# Substitutions in an antibody Fv modelled against Shewanella PII

The target is the nitrogen regulatory protein PII from Shewanella. Its site comprises two helical segments, adjoining loop residues and a highly charged stretch near the C-terminus.

Target sequence: MKLKKITAVIGDMQLESVQHALEAHGISGFTVFTVRGRGKYSNLYTQDQLVGHTQLEVYTSAEHVDNVAKLIMKAAEIGEISIGFVAVTDVEQLLWVHEQRVVNEDDFNYFEKEAER

Starting Fv: VH: EVQLVQSGAEVKKPGASVKVSCKASGFTFTGHIMHWVRQRPGQGLEWIGWINAGSGSTMFDPKFQGKARITVDASISTAYLELSRLRSDDTAVYYCSRGAFDYWGQGTLVTVSS VL: AVVMTQTPLSLPVTLGQPASISCKSSQSLNPNGIIDDLNWFQQRPGQSPKRLIYLADNRASGVPDRFSGSGSGTDFTLKISRVEAEDLGVYYCWQFGNMRITFGQGTKLEIK

In silico complex, binder last:
Amino acid sequence: MKLKKITAVIGDMQLESVQHALEAHGISGFTVFTVRGRGKYSNLYTQDQLVGHTQLEVYTSAEHVDNVAKLIMKAAEIGEISIGFVAVTDVEQLLWVHEQRVVNEDDFNYFEKEAER
Amino acid sequence: EVQLVQSGAEVKKPGASVKVSCKASGFTFTGHIMHWVRQRPGQGLEWIGWINAGSGSTMFDPKFQGKARITVDASISTAYLELSRLRSDDTAVYYCSRGAFDYWGQGTLVTVSS
Amino acid sequence: AVVMTQTPLSLPVTLGQPASISCKSSQSLNPNGIIDDLNWFQQRPGQSPKRLIYLADNRASGVPDRFSGSGSGTDFTLKISRVEAEDLGVYYCWQFGNMRITFGQGTKLEIK
Repeated sequence: MKLKKITAVIGDMQLESVQHALEAHGISGFTVFTVRGRGKYSNLYTQDQLVGHTQLEVYTSAEHVDNVAKLIMKAAEIGEISIGFVAVTDVEQLLWVHEQRVVNEDDFNYFEKEAER
Repeated sequence: EVQLVQSGAEVKKPGASVKVSCKASGFTFTGHIMHWVRQRPGQGLEWIGWINAGSGSTMFDPKFQGKARITVDASISTAYLELSRLRSDDTAVYYCSRGAFDYWGQGTLVTVSS
Repeated sequence: AVVMTQTPLSLPVTLGQPASISCKSSQSLNPNGIIDDLNWFQQRPGQSPKRLIYLADNRASGVPDRFSGSGSGTDFTLKISRVEAEDLGVYYCWQFGNMRITFGQGTKLEIK
């Protein structure tokens, strides 16, 4: 089984909805940063200049990637000005620097039933 | 081990306020959403709202807007629910839960009676 | 606001027999056909709720395969193929939309 990376490029106004949707399902590990770009996904292709966007990156397992990507897609729909795209890529290897170890798909167990104690 | 430990039962009169606490341990508190959910006697679950423990951002069910206030004290990894202008139909068990609903506090019974 | 309606509210069962619980939303949970963020909790007597089904039809880890979820849009179903004693309790559907959460009223699964 493979690890995957989800890359979402969205407008700044869409980020809060996407972040909260992910967090409501226990998906709290993601990276957000500002990028500049242009293309059909922003409905600004009549301008020649780069436009600011928000990029969000999530690493996950092949088991969950489809659901997580679709969750982002749904949450990014905030009205008639919703823009952007979601892309999925393979991850050959992922390493945790802090723990000095190789990450595997078992590190992405978002939806566990709590064990009775 | 992840734990959410809530404050003890409260008895209040109509019109009073109550503040329920939820102390978290076993995880990085400021990296999570915290929910508050209530369950009135013989009834189902009602979502009150959430707080992002890192940013302090909140969201509420419209029914609780202006009645509930959710806060955190990150230095002691504790979330709070404050309810104002209590009525008898606010009698319920109040739960805190971590953002994935994977861990729940033990619940706090708030009884509102004249 | 999205209203979630469960039927029945009380479901008397015989152990070993199937059970089916309906959850209907007042609005489509996937108006563009992408994904249904409809979830199910199980609450056993005296316990806090536990995750059971997520995103309409996915079992949470550790949930027996006798549980299944189905449906899309506005109509969702939780099925138990053969009810066991440990399955008794209350089942709630819930949805996430517009940064808010809404629960169904709950369905109590109890012995006839």

All structures and binding outcomes described here are computed, not measured. Numbering is sequential along each chain and follows no antibody scheme. Binder residues are marked heavy or light, and unmarked residues belong to the target. Each round is compared with the parent sequence, the best design up to that point.

## Round 1: heavy N52D

Heavy N52D leaves predicted affinity about level with the parent sequence. In CDR-H2, the asparagine only brushes Q19 and E23, whereas the aspartate hydrogen-bonds to H20. Placing a carboxylate near E23 may offset the new bond. The substitution is not kept.

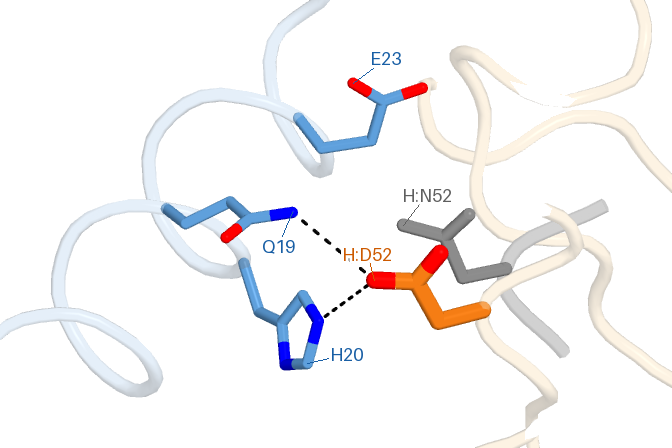
Heavy N52D near Q19, H20 and E23, with the old side chain gray, the new one orange and target residues blue. The close-ups each come from a single predicted structure, whose polar contacts are dashed; the text follows the consensus of the predictions, so the two can differ.

## Round 2: heavy H32Y, light F96L and light N98E

With these three substitutions, the modelled interaction is reinforced, and all are carried forward. In CDR-L3, light L96 keeps the phenylalanine's packing against H20 and A21, gives up A24 and adds a backbone hydrogen bond to K74. Elsewhere, heavy W50 now hydrogen-bonds to H20 and light N32 to E77, while light L29 loses its bond to K74. Neither heavy Y32 nor light E98 makes a lasting contact, which points to the leucine without isolating it.

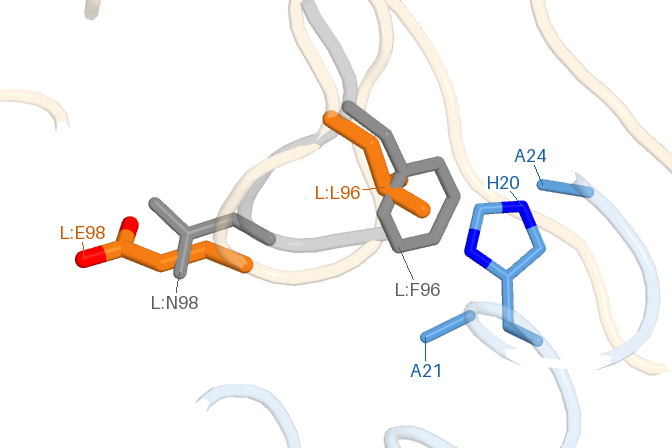
Light F96L and light N98E, with H20, A21 and A24.

## Round 3: heavy G99N

The binding prediction for heavy G99N is much worse. This CDR-H3 glycine grazes E23 and A24, and the asparagine variant cannot be placed reliably on the target. The loop may lack room for a side chain or need glycine's backbone freedom. Glycine stays.

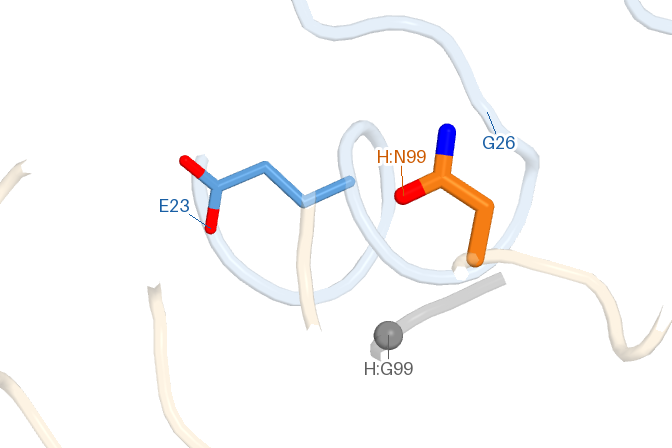
Heavy G99N, with E23 and G26.

## Round 4: light L29F, light Y54F and light L55I

Predicted affinity declines from the parent sequence with this set, which is dropped. Light F29 gains a backbone hydrogen bond to K74, and light F54 lies against F111 as the tyrosine does. In CDR-L2, light I55 retains N67 but trades H25 for L71 and F111. Losing H25, together with the packing of light D37 against K74, may outweigh the additions.

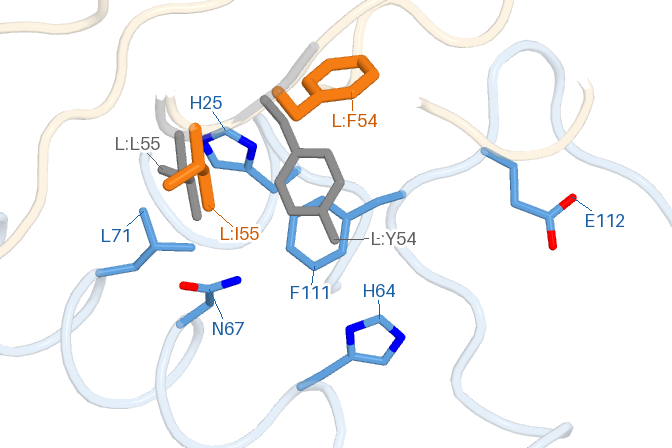
Light L55I and light Y54F, with H25, N67, L71 and F111.

## Round 5: heavy G99E and light L96I

This pair undermines the computed interaction and is not retained. Heavy E99 packs against E23, which glycine only skims, so like charges may repel. Light I96 keeps its backbone bond to K74 but shifts from H20 and A21 to H25. Several light-chain contacts with K113 also disappear.

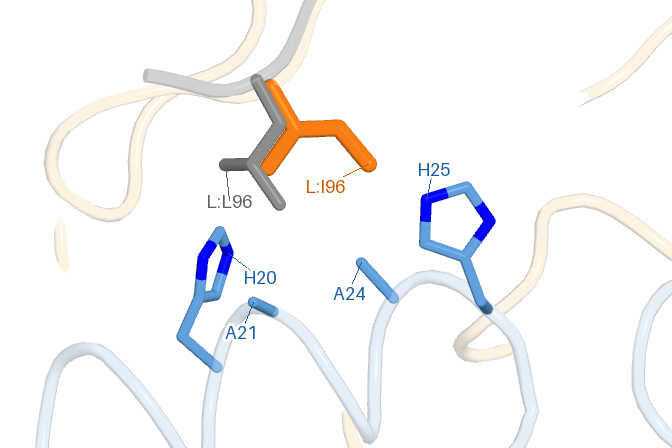
Light L96I, with H20, A21, A24 and H25.

## Round 6: heavy Y103H and light L96F

Predicted binding worsens sharply with these substitutions, and the parent sequence stands. Heavy position 103 stays peripheral, brushing E114 instead of E116. Restoring light F96 recovers the A24 contact, while heavy W50 loses its hydrogen bond to H20. This mirrors round 2 and suggests a preference for leucine, although the histidine may share responsibility.

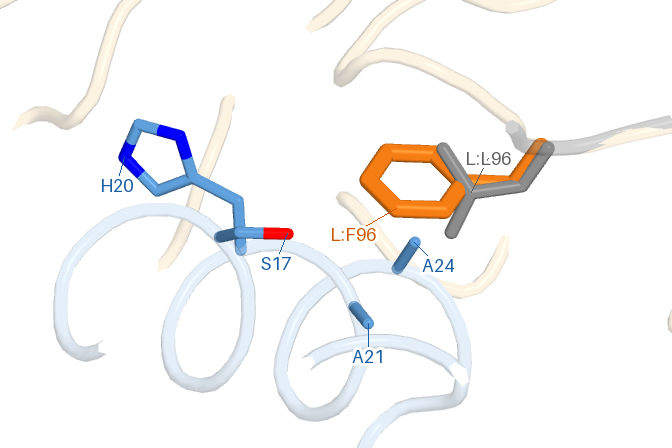
Light L96F, with S17, H20, A21 and A24.

## Round 7: heavy D102N and light M99Q

Predicted affinity for this pair shows little departure from the parent sequence, which is retained. Heavy N102 approaches E112 and E114, where aspartate has no stable contact. Light Q99 replaces methionine's packing along E16, S17 and H20 with packing on S17 and a hydrogen bond to H20. Bonds lost to E77, F111 and K113 may cancel any benefit.

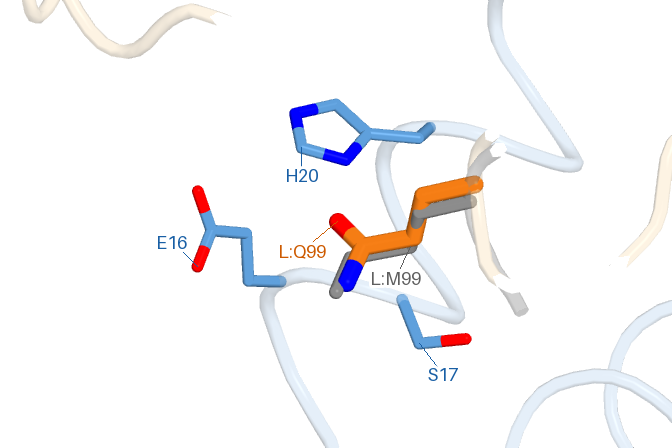
Light M99Q, with E16, S17 and H20.

## Round 8: heavy W50H, heavy N52K and light N58L

Together these substitutions severely undermine the modelled interaction and are discarded. No dependable binding geometry emerges. In the parent sequence, heavy W50 both packs against and hydrogen-bonds to H20, whereas heavy N52 has no persistent contact and light N58 scarcely reaches N67. Loss of the large indole ring is a plausible but unisolated cause.

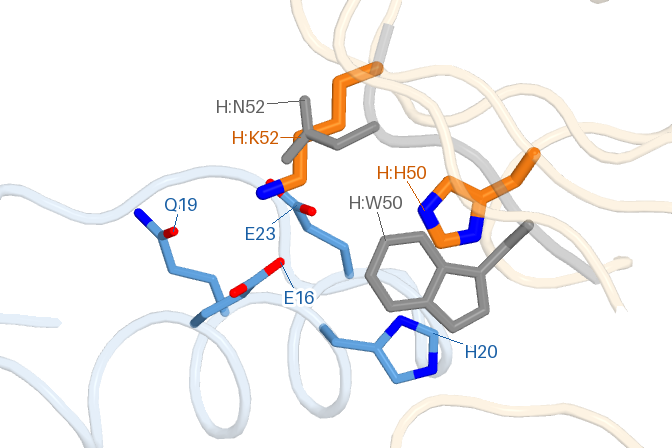
Heavy W50H and heavy N52K, with E16, Q19, H20 and E23.

## Round 9: heavy I33Y

The binding prediction for heavy I33Y is improved, and it joins the parent sequence. In CDR-H1, isoleucine covers H20 and E23. Tyrosine extends that packing to E16 and Q19, hydrogen-bonds to E16 and adds a backbone hydrogen bond with E23. A long aromatic side chain with a polar tip appears to suit this polar helix face.

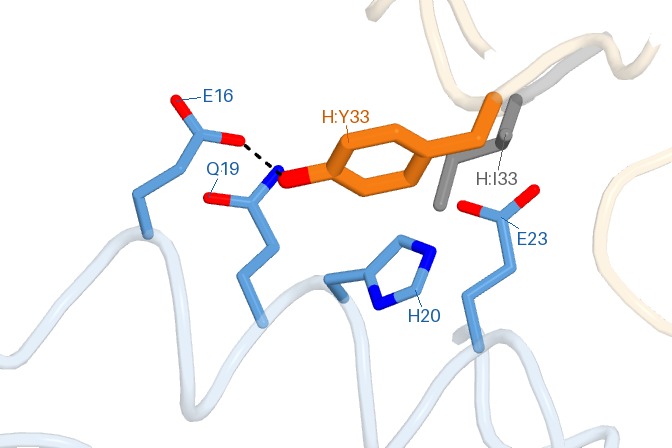
Heavy I33Y, with E16, Q19, H20 and E23.

## Round 10: light Y54L, light L55N and light A60K

With this set, predicted affinity falls far below the parent sequence, which stays unchanged. Beforehand, light Y54 rests against F111, light L55 against H25 and N67, and light A60 against E112. The variant has no trustworthy placement, so lost aromatic and aliphatic packing is only a possible explanation.

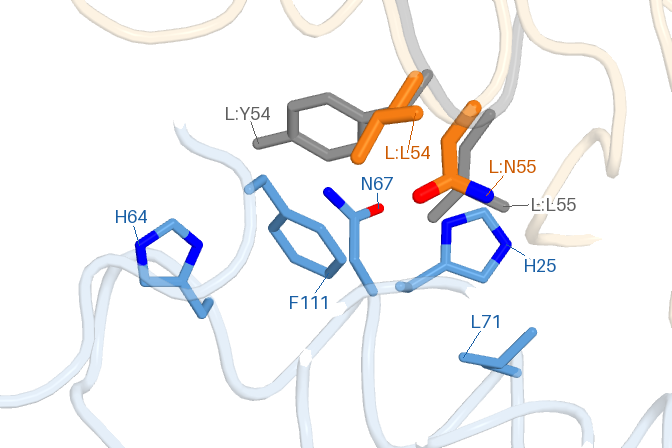
Light L55N and light Y54L laid onto the parent pose, with H25, N67, L71 and F111.

## Round 11: heavy G31D and heavy Y33A

These substitutions weaken the predicted interaction and are not kept. Heavy position 31 merely swaps a glancing contact with E23 for one with S28. Heavy A33 hardly reaches E23 and forfeits the tyrosine's packing and hydrogen bonds along the helix. Given round 9, this truncation is the likelier cause.

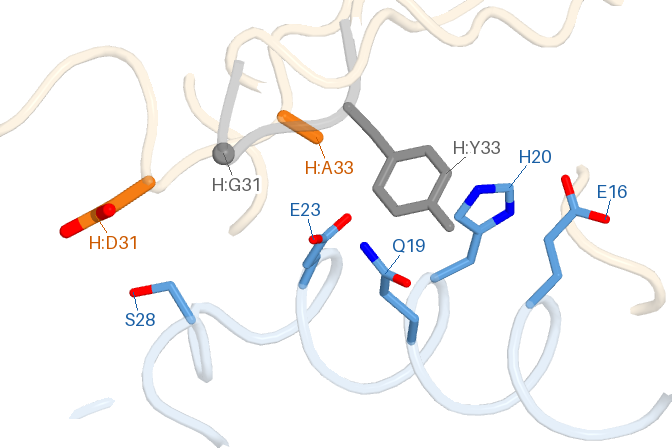
Heavy Y33A and heavy G31D, with E16, Q19, H20, E23 and S28.

## Round 12: light L29F, light I34P and light L55F

Computed binding is far worse for this combination, which is set aside. In the parent sequence, light L29 grazes K74, light I34 lies along K70, and light L55 meets H25 and N67. Proline could distort CDR-L1, or light F55 could crowd the site, but the variant's pose is too uncertain to tell.

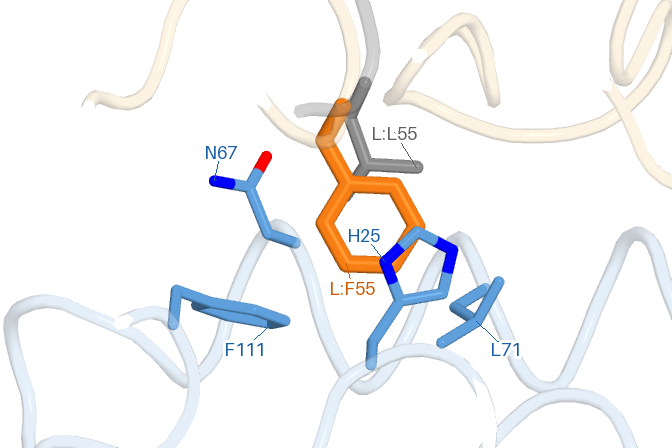
Light L55F laid onto the parent pose, with H25, N67, L71 and F111.

## Round 13: light L55Y, light S61K and light L96R

Predicted affinity drops steeply with these substitutions, and none is retained. The original residues pack against H25 and N67, against E112, and against H20 and A21, respectively. No reliable complex is obtained. Bulkier or charged side chains may fit poorly in the spaces the two leucines occupy.

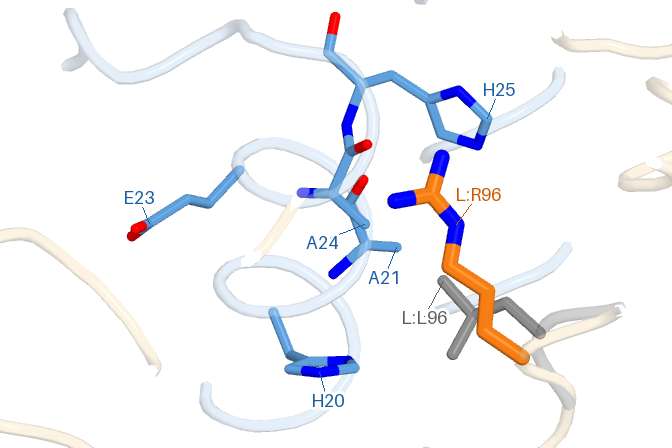
Light L96R laid onto the parent pose, with H20, A21, A24 and H25.

## Round 14: heavy A100G and light A60F

This pair reinforces the modelled interaction, and both are carried forward. Heavy A100 only skirts the helix end, whereas heavy G100 forms backbone-to-backbone hydrogen bonds with E23 and A24, perhaps because removing the methyl allows a closer approach. Light position 60 moves from E112 to F111, pairing two aromatic rings. Light R51 gains a salt bridge with E114 and bonds to the backbone of Y110 and E112, although heavy Y33 releases E16. The two substitutions' contributions cannot be separated.

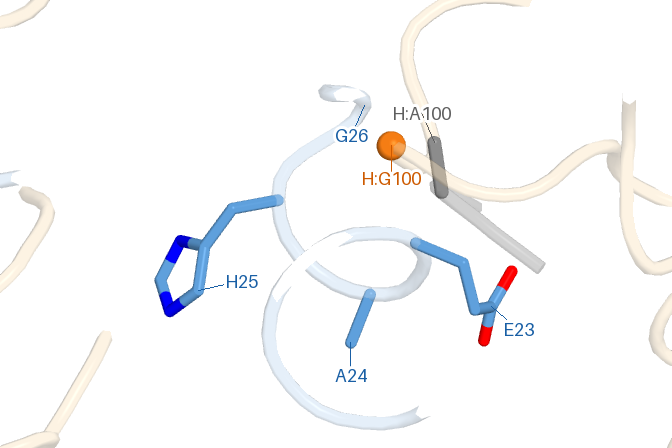
Heavy A100G, with E23, A24, H25 and G26.

## Round 15: light F60S and light S61N

The binding prediction worsens for this pair, so the parent sequence stands. Light S60 exchanges ring packing on F111 for a hydrogen bond to its backbone and contact with K113. Light N61 keeps serine's contacts and adds a hydrogen bond to E112. These polar gains apparently fail to repay the lost packing and the broken salt bridge between light R51 and E114.

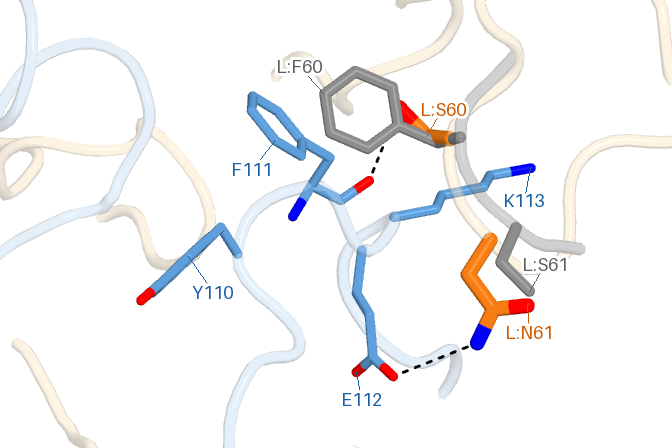
Light S61N and light F60S, with Y110, F111, E112 and K113.

## Round 16: light S61Q

Light S61Q leaves expected affinity essentially unchanged and is not adopted. Like serine, glutamine packs against E112 and makes backbone-to-backbone hydrogen bonds with F111 and K113. Those bonds do not involve the side chain, which probably explains the tolerance.

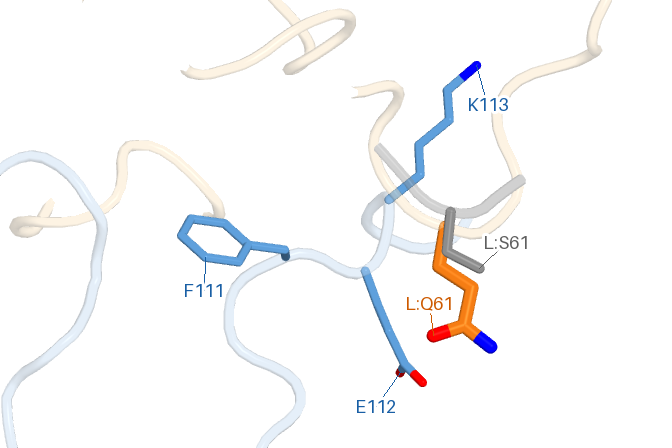
Light S61Q, with F111, E112 and K113.

## Round 17: heavy F101L and light I35H

With these substitutions the computed interaction is greatly undermined, and both are rejected. Heavy F101 only brushes A24, while light I35 packs against K70 and K74. Histidine may suit the lysines' aliphatic stems poorly, or heavy F101 may support CDR-H3. Without a credible pose for the variant, the cause remains open.

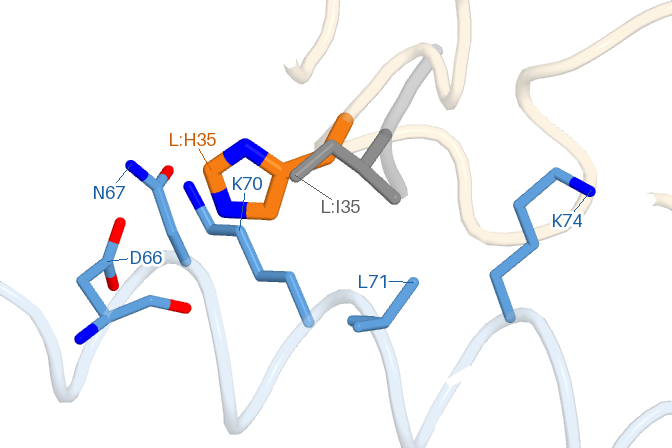
Light I35H laid onto the parent pose, with N67, K70, L71 and K74.

## Final design and target preferences

The best design, from round 14, combines heavy H32Y, I33Y and A100G with light A60F, F96L and N98E. It is predicted to bind far better than the starting Fv, with moderate confidence in the modelled interface.

Final Fv: VH: EVQLVQSGAEVKKPGASVKVSCKASGFTFTGYYMHWVRQRPGQGLEWIGWINAGSGSTMFDPKFQGKARITVDASISTAYLELSRLRSDDTAVYYCSRGGFDYWGQGTLVTVSS VL: AVVMTQTPLSLPVTLGQPASISCKSSQSLNPNGIIDDLNWFQQRPGQSPKRLIYLADNRFSGVPDRFSGSGSGTDFTLKISRVEAEDLGVYYCWQLGEMRITFGQGTKLEIK

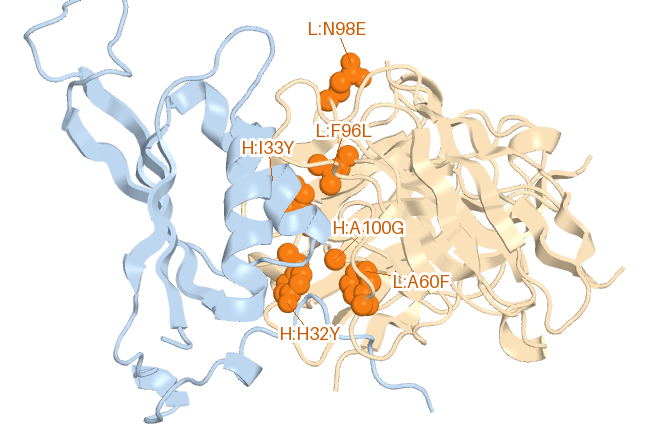
The final complex, with the target pale blue, the binder pale orange and side chains that differ from the start as orange spheres.

Along the helix bearing H20 and E23, the predictions favor large aromatics capable of hydrogen bonding: tyrosine at heavy 33, the only gain traced to a single substitution, and probably tryptophan at heavy 50. They also favor leucine at light 96 against H20 and A21, and glycines at heavy 99 and 100, where CDR-H3 approaches the helix end.

On the second helix, aliphatic side chains appear preferred, with light I34 and light I35 against K70 and light L55 spanning N67 and H25. At the C-terminal stretch, the predictions favor aromatics at light 54 and 60 around F111, supported by light R51 pairing with E114. Light 61 bonds through its backbone and accepts serine or glutamine.

The predictions argue against adding a side chain at heavy 99. Less directly, since the evidence comes from combined substitutions, they disfavor shrinking heavy 33 or 50, replacing light L55 or light L96, and trading the light F60 ring for extra hydrogen bonds.